# Mutating a helical minibinder against a Phascolarctobacterium phage protein

A phenylalanine in a loop, just after a run of acidic residues, is the landmark of the binding site on this phage protein from Phascolarctobacterium. The target sequence may represent a single domain, and the binder is a helical miniprotein of 72 residues. All structures and effects described here come from computational prediction, not measurement, and real binding may differ.

Target sequence: MAGLAKEFEQLGCWESATEEENIVIYGMDFEDEKVFIVFTDDMGKTPVDAKASLVAACYSEDDCFYWGKELENFAAWQHMCNEYKPGSSALLHALEVYELPKNKTK

Starting binder sequence: MSEREMLEYLYEQLSELFEELDEEDEVMRRSVENAMDFVKRYLDSGEEGARRAISPARVSIDRIERRLRRRQ

This is the structural model for those sequences.
Amino acid sequence: MAGLAKEFEQLGCWESATEEENIVIYGMDFEDEKVFIVFTDDMGKTPVDAKASLVAACYSEDDCFYWGKELENFAAWQHMCNEYKPGSSALLHALEVYELPKNKTK
Amino acid sequence: MSEREMLEYLYEQLSELFEELDEEDEVMRRSVENAMDFVKRYLDSGEEGARRAISPARVSIDRIERRLRRRQ
């Protein structure tokens, strides 16, 4: 199973190590809103499968947790990044209002 | 371990971290409260959707623990 590092990088995301060995997370800064978004798989680990759920979590610049959001898969995130400029307020808003397709929540 | 059991564990970890935080660390105390509230929504609403809260809880715990270890 191939990793998604190049795909996240192509969309403008940074990557960061975590305390756990072999776990890498991806993120994007939204400077105007003074927050950043972190992406993991649905267990809080490195996203490696483009077809699996992708989870976004929003933090203030000083690491205060604000909200979390489940995305259907990597393609959902990619689609948003094709519509809105990376790091833009419009992209952050699109992510914040995102809703899973109803059939996927079952 | 079920997704619900995992969330209950993460909620307990967040609660323990809150007790370790300095009373003056308003940012991290607020972060823990926000994460606990987020997790509690899924615990109180039933088992469906619990999977959505696992990652934010784990990421929040990791960031809080890093802050606690870096204090000098």
């Amino acid at each position: 199973m191939a990793g998604l590092a190049k795909e996240f990088e192509q969309l403008g995301c940074w990557e960061s190590a975590t305390e756990e060995e072999n776990i890498v997370i991806y993120g994007m800064d939204f400077e105007d809103e003074k927050v950043f978004i972190v992406f993991t798989d649905d267990m809080g680990k490195t996203p490696v499968d483009a077809k699996a759920s992708l989870v976004a979590a929003c933090y203030s610049e000083d690491d205060c947790f604000y909200w979390g959001k489940e995305l259907e898969n990597f393609a959902a995130w990619q689609h948003m990044c094709n519509e809105y400029k990376p790091g833009s307020s419009a992209l952050l808003h699109a992510l914040e209002v995102y809703e899973l397709p109803k059939n996927k929540t079952k | 371990m079920s997704e619900r059991e995992m969330l209950e564990y993460l909620y307990e970890q967040l609660s323990e971290l809150f007790e370790e935080l300095d009373e003056e660390d308003e940012v991290m105390r607020r972060s823990v409260e926000n994460a606990m509230d987020f997790v509690k929504r899924y615990l109180d609403s039933g088992e469906e959707g619990a999977r959505r809260a696992i990652s934010p809880a784990r990421v929040s715990i990791d960031r809080i623990e890093r802050r606690l270890r870096r204090r000098q």

In the starting model, the binder's second helix follows the target loop from Asp62 to Phe65. Its third helix crosses the target strands bearing Phe36, Val38, Val55 and Tyr59, and reaches the loops around target Glu19 and Met43. All mutations are in the binder, and each mutant is made from the best design so far.

## 1. S55G

Binding to the target after S55G is predicted to improve. Binder Ser55, in the third helix, hydrogen-bonds to target Thr40 and rests against target Val55, whereas glycine only grazes target Thr40 and Gly44. The lost contacts do not explain a gain, but removing the side chain may let the helix sit more comfortably against the strands. S55G is carried forward.

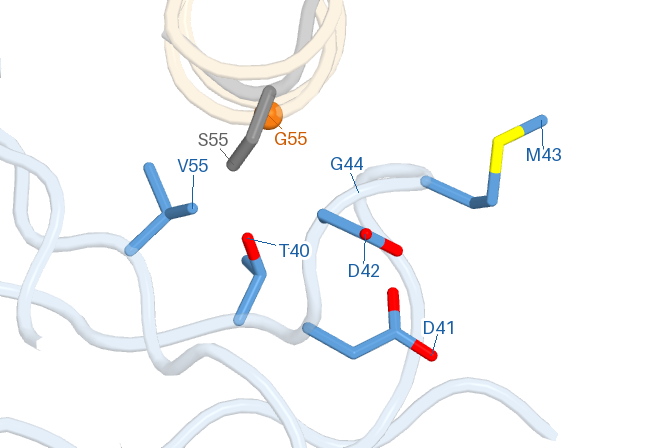
S55G near target Thr40, Gly44 and Val55, with the old side chain in gray, the new one in orange and target residues in blue. Dashes in these pictures mark polar contacts in a single prediction; the text follows the consensus of the predictions, so the two can differ.

## 2. V27A/S60N/D62A

The predicted affinity conferred by V27A/S60N/D62A falls far below that of the best design so far. The alanines give up the contacts of binder Val27 with target Asp62 and of binder Asp62 with target Thr18 and Glu19. Binder Asn60 still hydrogen-bonds to target Tyr59 and now touches target Phe65, but the backbone hydrogen bond disappears. The binder shifts, and Ile54 leaves target Met43. Any of the mutations could contribute, and none is kept.

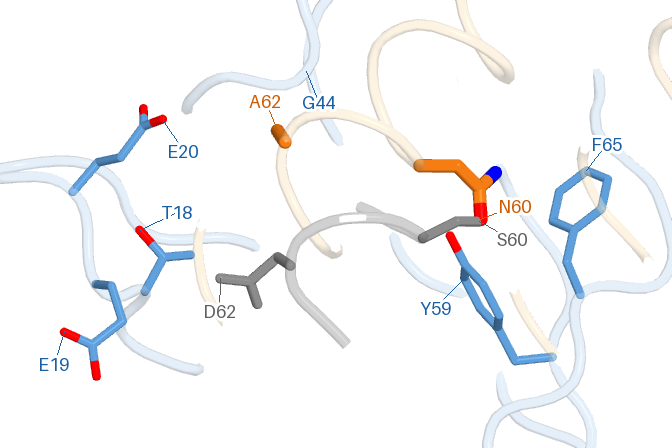
S60N and D62A with target Thr18, Glu19, Tyr59 and Phe65.

## 3. R52Y/R63Q

R52Y/R63Q is modeled to impair binding severely. Binder Tyr52 can hydrogen-bond to target Glu70, but it cannot replace the arginine's salt bridge. Binder Gln63 loses both the salt bridge to target Asp63 and the contact with target Phe36 and Tyr59. Removing positive charge from an acidic site while uncovering its aromatic rings plausibly accounts for the decline. The mutant is set aside.

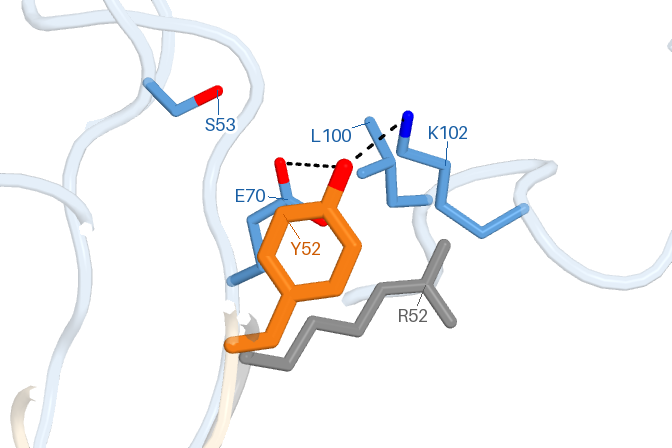
R52Y beside target Glu70 and Leu100.

## 4. V27T/R30E/G55A

After V27T/R30E/G55A, binding is expected to be much weaker. Binder Thr27 and Glu30 retain the contacts with target Asp62 and Cys64, respectively, although Glu30 brings negative charge toward an acidic loop. Binder Ala55 presses against target Asp42 and Val55, while the hydrogen bond from binder Pro56 to target Tyr59 and the salt bridge from binder Arg58 to target Glu20 are lost. Even a methyl group may displace the helix here, though its effect is not isolated. The mutations are dropped.

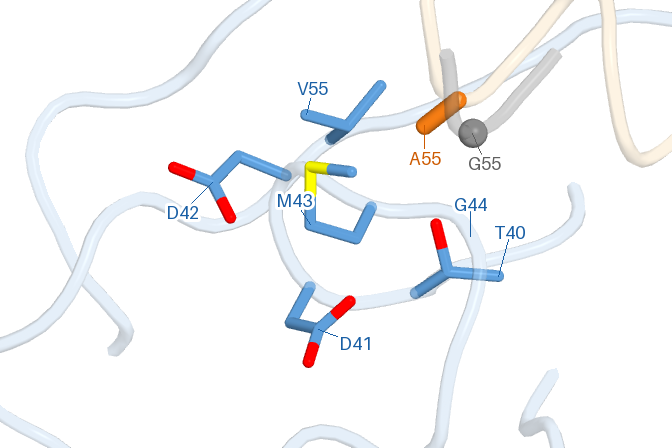
G55A among target Thr40, Asp42 and Val55.

## 5. A35Y/R51I/I54W

A35Y/R51I/I54W gives a predicted affinity far below that of the best design so far. Binder Tyr35 makes fuller contact with target Phe65, and Trp54 stays against target Met43, but Ile51 loses the arginine's contact with target Asp42. The hydrogen bonds from binder Pro56 to target Tyr59 and from binder Arg58 to the target Met43 backbone also vanish. The larger rings may prevent close seating, and the mutant is not kept.

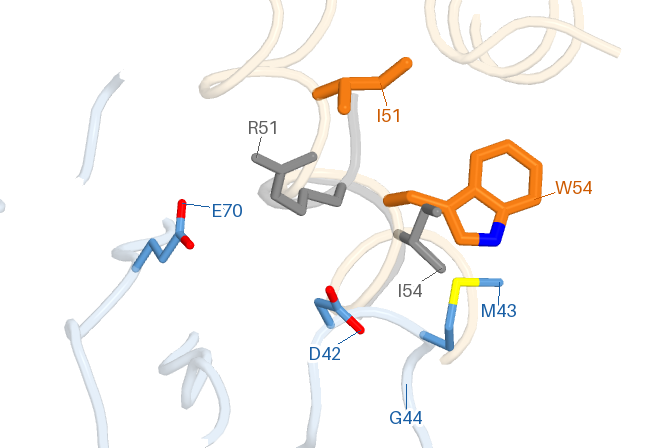
R51I and I54W near target Asp42 and Met43.

## 6. A35S

In the model, A35S leaves binding essentially unaffected. Like alanine, serine at this second-helix position only brushes target Phe65, and its hydroxyl finds no partner on the target. Binder Ser60 gains some packing against target Tyr59, without evident benefit. Ala35 is retained.

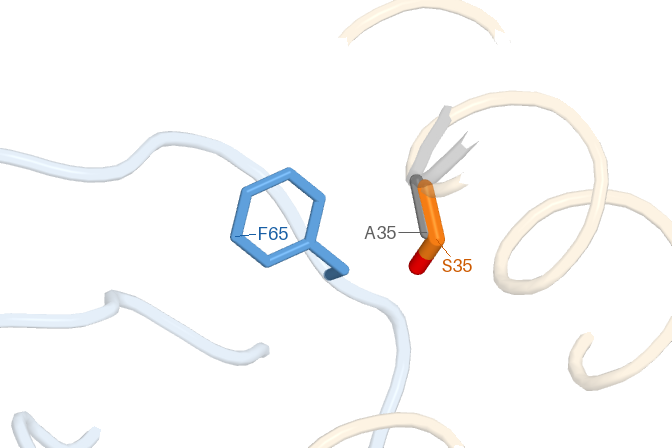
A35S next to target Phe65.

## 7. M28N/N34M/R58V

Predicted binding after M28N/N34M/R58V is sharply reduced. Binder Asn28 loses contact with target Asp63, and Met34 trades a hydrogen bond to the target Phe65 backbone for contact with target Tyr66. Binder Val58 still touches target Gly44, but cannot reproduce the arginine's salt bridge to target Glu20 or its hydrogen bond to the target Met43 backbone. Polar anchors thus disappear from both contacting helices, which probably explains the result. None of these mutations is kept.

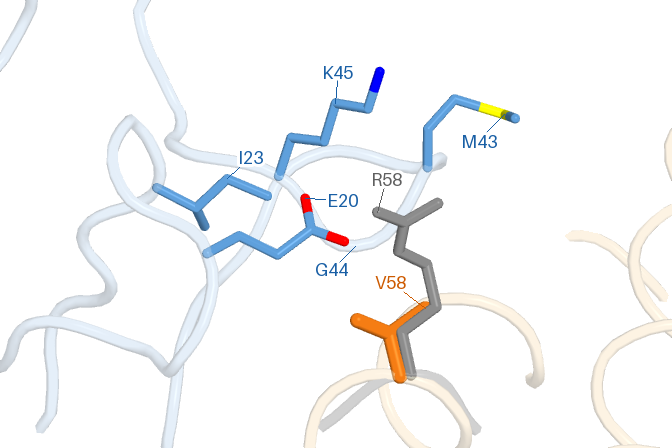
R58V with target Glu20, Met43 and Gly44.

## 8. D62S/R63F

The affinity computed for D62S/R63F exceeds that of the best design so far. Binder Ser62 preserves the hydrogen bond to the target Glu19 backbone while removing a negative charge beside that glutamate. Binder Phe63 touches target Phe36, Tyr59 and Asp63, as the arginine did, but offers a ring to the aromatic pair. The salt bridge to target Asp63 passes to binder Arg66, which releases target Glu19. Reduced repulsion and better aromatic packing are both plausible causes, and both mutations are carried forward.

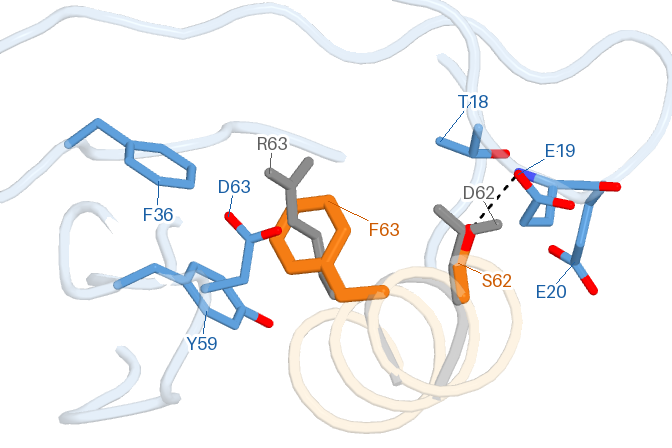
D62S and R63F with target Glu19, Phe36, Tyr59 and Asp63.

## 9. P56E/E65K

P56E/E65K is predicted to impair binding greatly, and the model cannot place the binder with confidence. Binder Pro56 normally nestles among target Val55, Ala57 and Phe65 and accepts a backbone hydrogen bond from target Tyr59. Binder Glu65, by contrast, only skims target Glu19. A carboxylate in the nonpolar hollow is the likelier problem, although the mutations are not separated. Neither is kept.

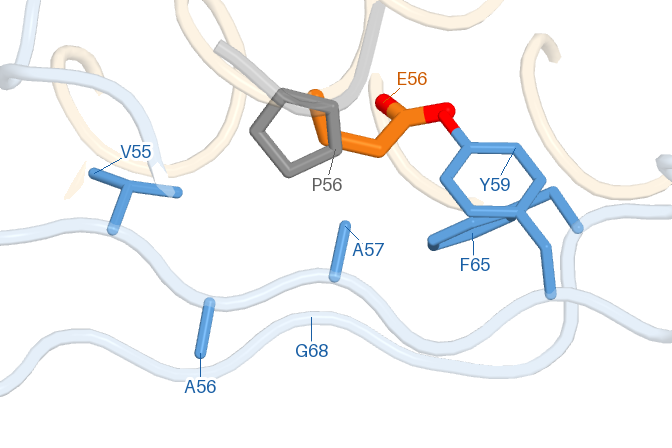
P56E with target Val55, Ala57, Tyr59 and Phe65.

## 10. R52E/G55R

Binding after R52E/G55R is expected to weaken. Binder Glu52 loses the salt bridge to target Glu70, while Arg55 forms salt bridges with target Asp42 and Glu70. The binder moves, however, and its Arg51 loses hold of target Asp42. The new ion pairs seem not to repay the charge reversal and the bulk at position 55. The mutant is set aside.

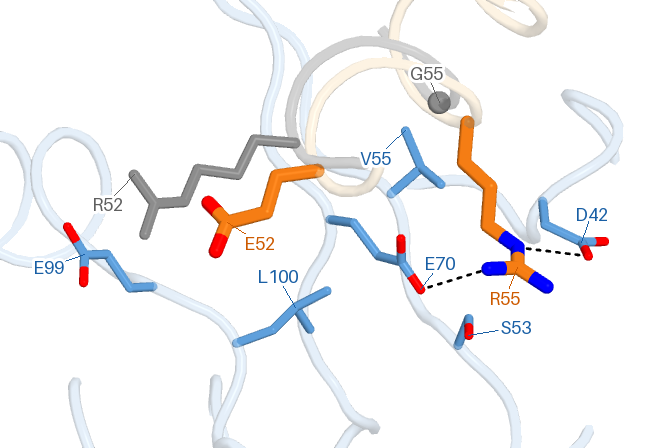
R52E and G55R near target Asp42 and Glu70, with the old binder laid onto the new pose.

## 11. P56I

With P56I, predicted affinity trails that of the best design so far by a wide margin. Isoleucine touches target Phe65 and Gly68, but gives up the proline's contacts with target Val55 and Ala57 and its backbone hydrogen bond to target Tyr59. Binder Val59 also parts from target Val38. This single mutation suggests that hydrophobicity is not enough, and that the hollow suits proline's compact ring. Pro56 stays.

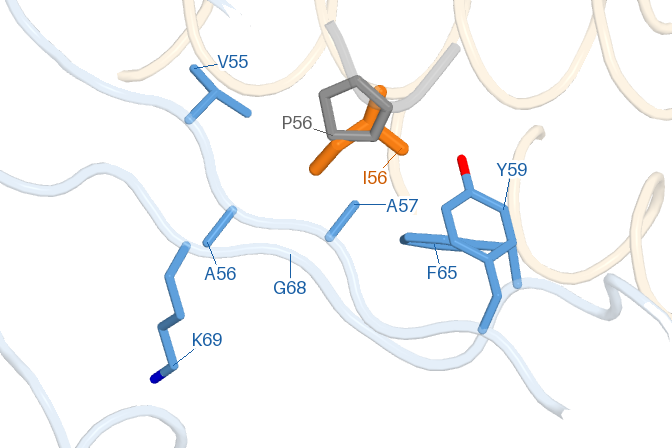
P56I among target Val55, Ala57, Phe65 and Gly68.

## 12. E48D

E48D appears in the model to leave binding about the same. Neither glutamate nor aspartate at this third-helix position makes a lasting contact with the target, and the charge is conserved. The mutation is not adopted here.

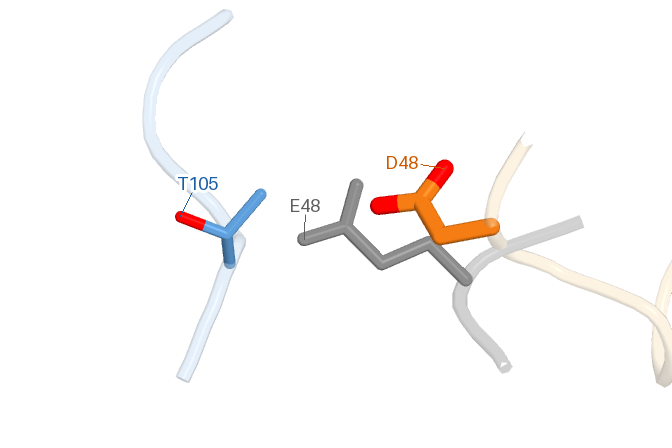
E48D with target Thr105.

## 13. R30N

Binding to the target after R30N is predicted to be largely unchanged. Binder Arg30 lies against target Cys64, which the shorter asparagine scarcely reaches. That contact, and the positive charge at this position, therefore seem to contribute little. Arg30 is retained.

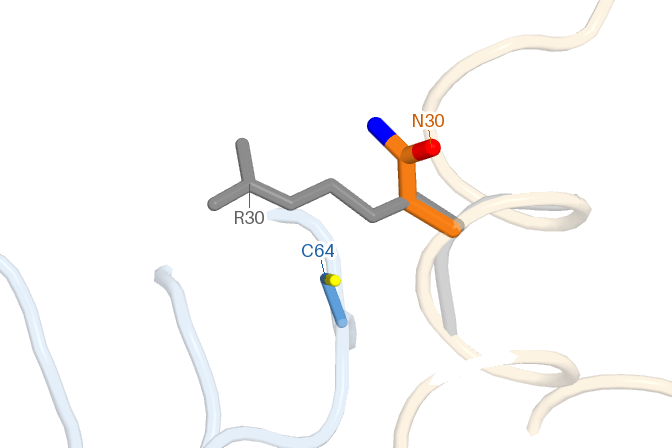
R30N beside target Cys64.

## 14. R30F/I54V/R58Q

The computed affinity of R30F/I54V/R58Q is far lower than that of the best design so far. Binder Phe30 and Val54 maintain the contacts with target Cys64 and Met43, respectively. Binder Gln58 makes only glancing contact with target Met43 and Gly44, losing the salt bridge to target Glu20 and the hydrogen bond to the Met43 backbone. Binder Ser62 also loses its hydrogen bond to target Glu19. The contacts point to R58Q as the likeliest cause, and the mutant is dropped.

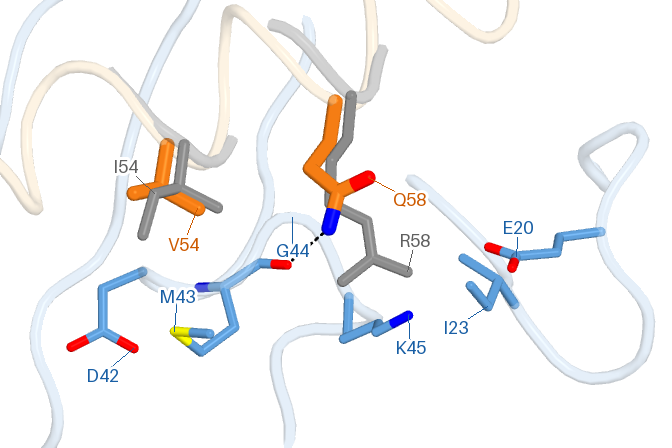
I54V and R58Q with target Glu20, Met43 and Gly44.

## 15. F38K/R58Q

F38K/R58Q is modeled to weaken binding drastically, with no reliable placement of the binder. Phe38, in the binder's second helix, normally covers target Phe65 and Gly68, a surface poorly suited to a charged lysine. Replacing it together with binder Arg58 probably removes supports on both sides of the interface. Neither mutation is kept.

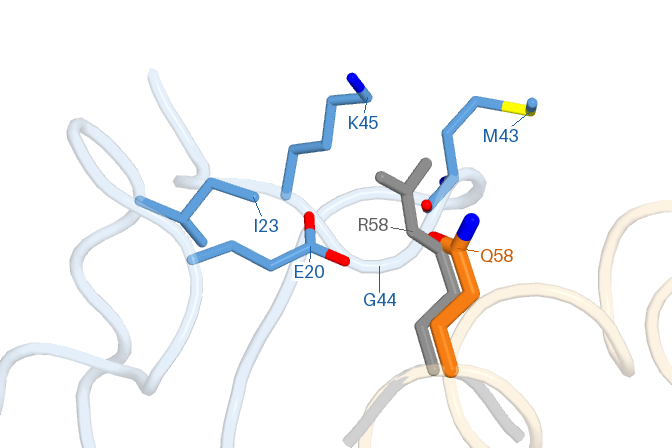
R58Q with target Glu20, Met43 and Lys45.

## 16. F38A/R58Q/E65R

After F38A/R58Q/E65R, predicted binding is greatly reduced. Binder Ala38 hardly reaches target Phe65, Gln58 retains only the contact with target Gly44, and Arg65 finds no stable partner. The salt bridge from binder Arg52 to target Glu70 is also lost. The result fits a need for an aromatic residue at position 38 and arginine at 58, without showing which matters more. The mutant is set aside.

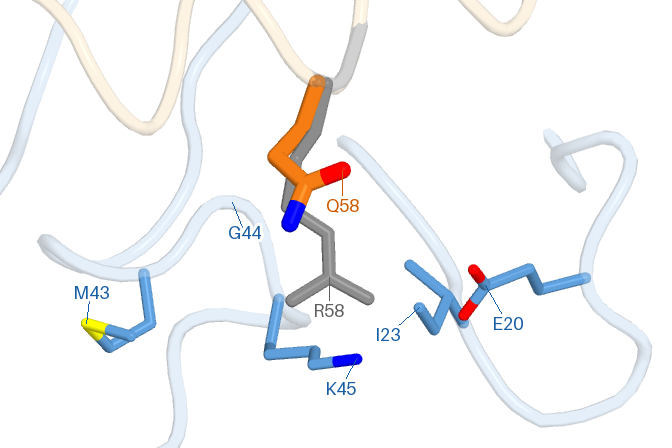
R58Q near target Glu20 and Gly44.

## 17. I54Q/R58H/S60F

The affinity expected from I54Q/R58H/S60F falls far short of that of the best design so far, and the binder's position becomes uncertain. Glutamine replaces the nonpolar partner of target Met43, and histidine lacks the reach and dependable charge that arginine offers target Glu20. Phenylalanine puts a bulky ring where a small hydroxyl residue hydrogen-bonded to target Tyr59. Each could disturb the third helix, and none is kept.

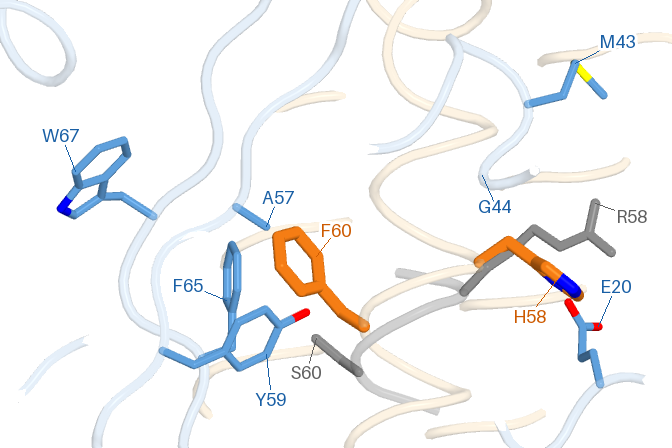
R58H and S60F near target Glu20, Met43 and Tyr59, with the mutant laid onto the earlier design's pose.

## 18. S31N/G55S/S60T

S31N/G55S/S60T is predicted to impair binding markedly. Binder Asn31 adds a hydrogen bond to the target Asp63 backbone, Ser55 restores the contacts with target Thr40 and Val55, and Thr60 preserves the hydrogen bonds to target Tyr59. However, binder Asn34 detaches from target Phe65, and binder Phe38 leaves target Gly68. Reversing the favorable S55G probably contributes, and the larger Asn31 may push the second helix off its loop. The mutant is dropped.

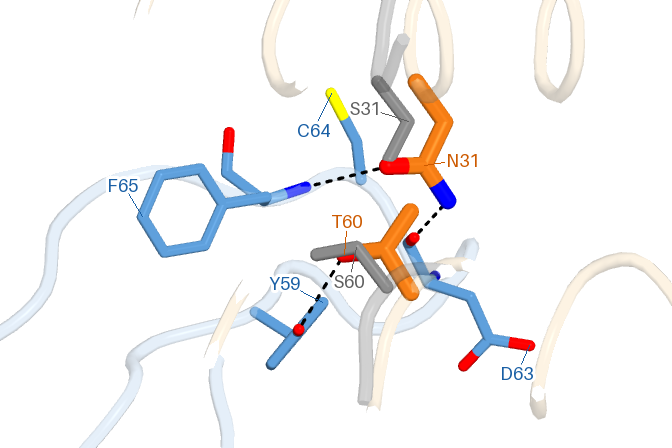
S31N and S60T with target Tyr59, Asp63 and Phe65.

## 19. D25L/E48D/S60T

Binding to the target after D25L/E48D/S60T is predicted to improve. Binder Leu25, in a loop, makes no lasting target contact, and Asp48 only grazes target Glu70. Binder Thr60 keeps the hydrogen bonds to target Tyr59 while adding a methyl group. Elsewhere, binder Met6 meets target Met43, Arg51 reaches target Glu70, and Ser31 regains its hydrogen bond to the target Asp63 backbone, although Met28 leaves that residue. E48D alone was neutral, so D25L or S60T may be responsible, but their contacts do not settle the matter. All three are carried forward.

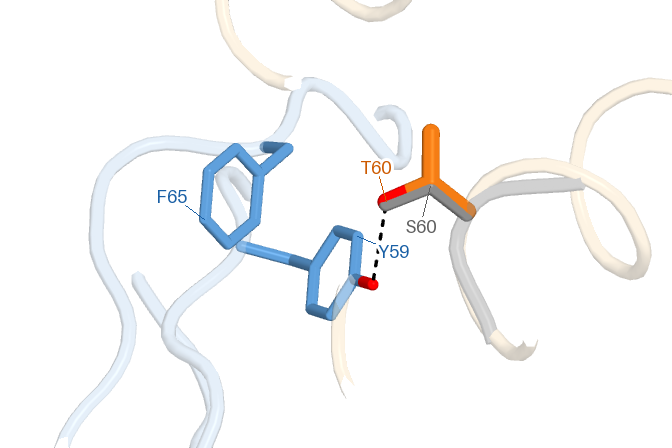
S60T beside target Tyr59 and Phe65.

## The resulting design

The best design overall is mutant 19, which carries D25L/E48D/S55G/S60T/D62S/R63F. It is predicted to bind far better than the starting design, with a confidently modeled interface.

Final binder sequence: MSEREMLEYLYEQLSELFEELDEELEVMRRSVENAMDFVKRYLDSGEDGARRAIGPARVTISFIERRLRRRQ

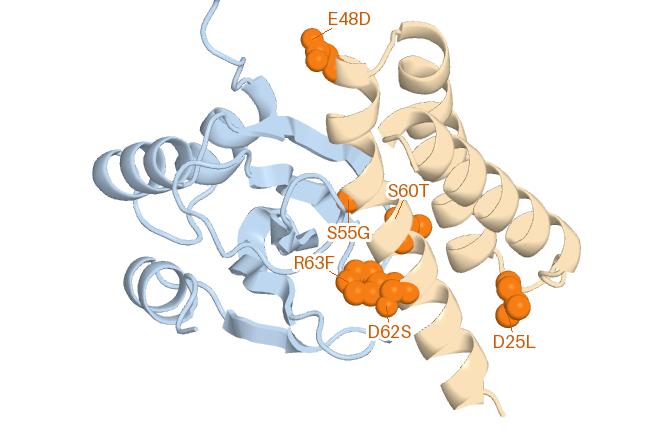
The final complex, with the target in pale blue, the binder in pale orange and the side chains that differ from the start as orange spheres.

## What the target wants from a binder

The predictions favor a third helix that lies close against the target's strands, with glycine at binder position 55 and proline at 56 beside target Val55, Ala57 and Phe65. These two preferences are supported by single mutations, whereas most others are inferred from combinations. Binder Val59 and Phe63 cover the nonpolar surface around target Phe36, Val38 and Tyr59, and a small hydroxyl residue at position 60 hydrogen-bonds to that tyrosine. Binder Ile54 supplies a nonpolar partner for target Met43. On the second helix, Ser31 and Asn34 bond to the backbone of the target's Phe65 loop, while Phe38 covers Phe65 itself.

Around this center, the models favor arginine at binder position 58 for target Glu20 and the Met43 backbone, arginine at 52 for target Glu70, and a neutral serine at 62 beside target Glu19. Binder positions 30, 35 and 48 tolerate the modest substitutions tried singly. The predictions argue against adding a side chain at 55, replacing Pro56, Phe38 or Arg58, and placing negative charge against the target's acidic residues. New contacts appear to be of little value when they unseat the existing ones.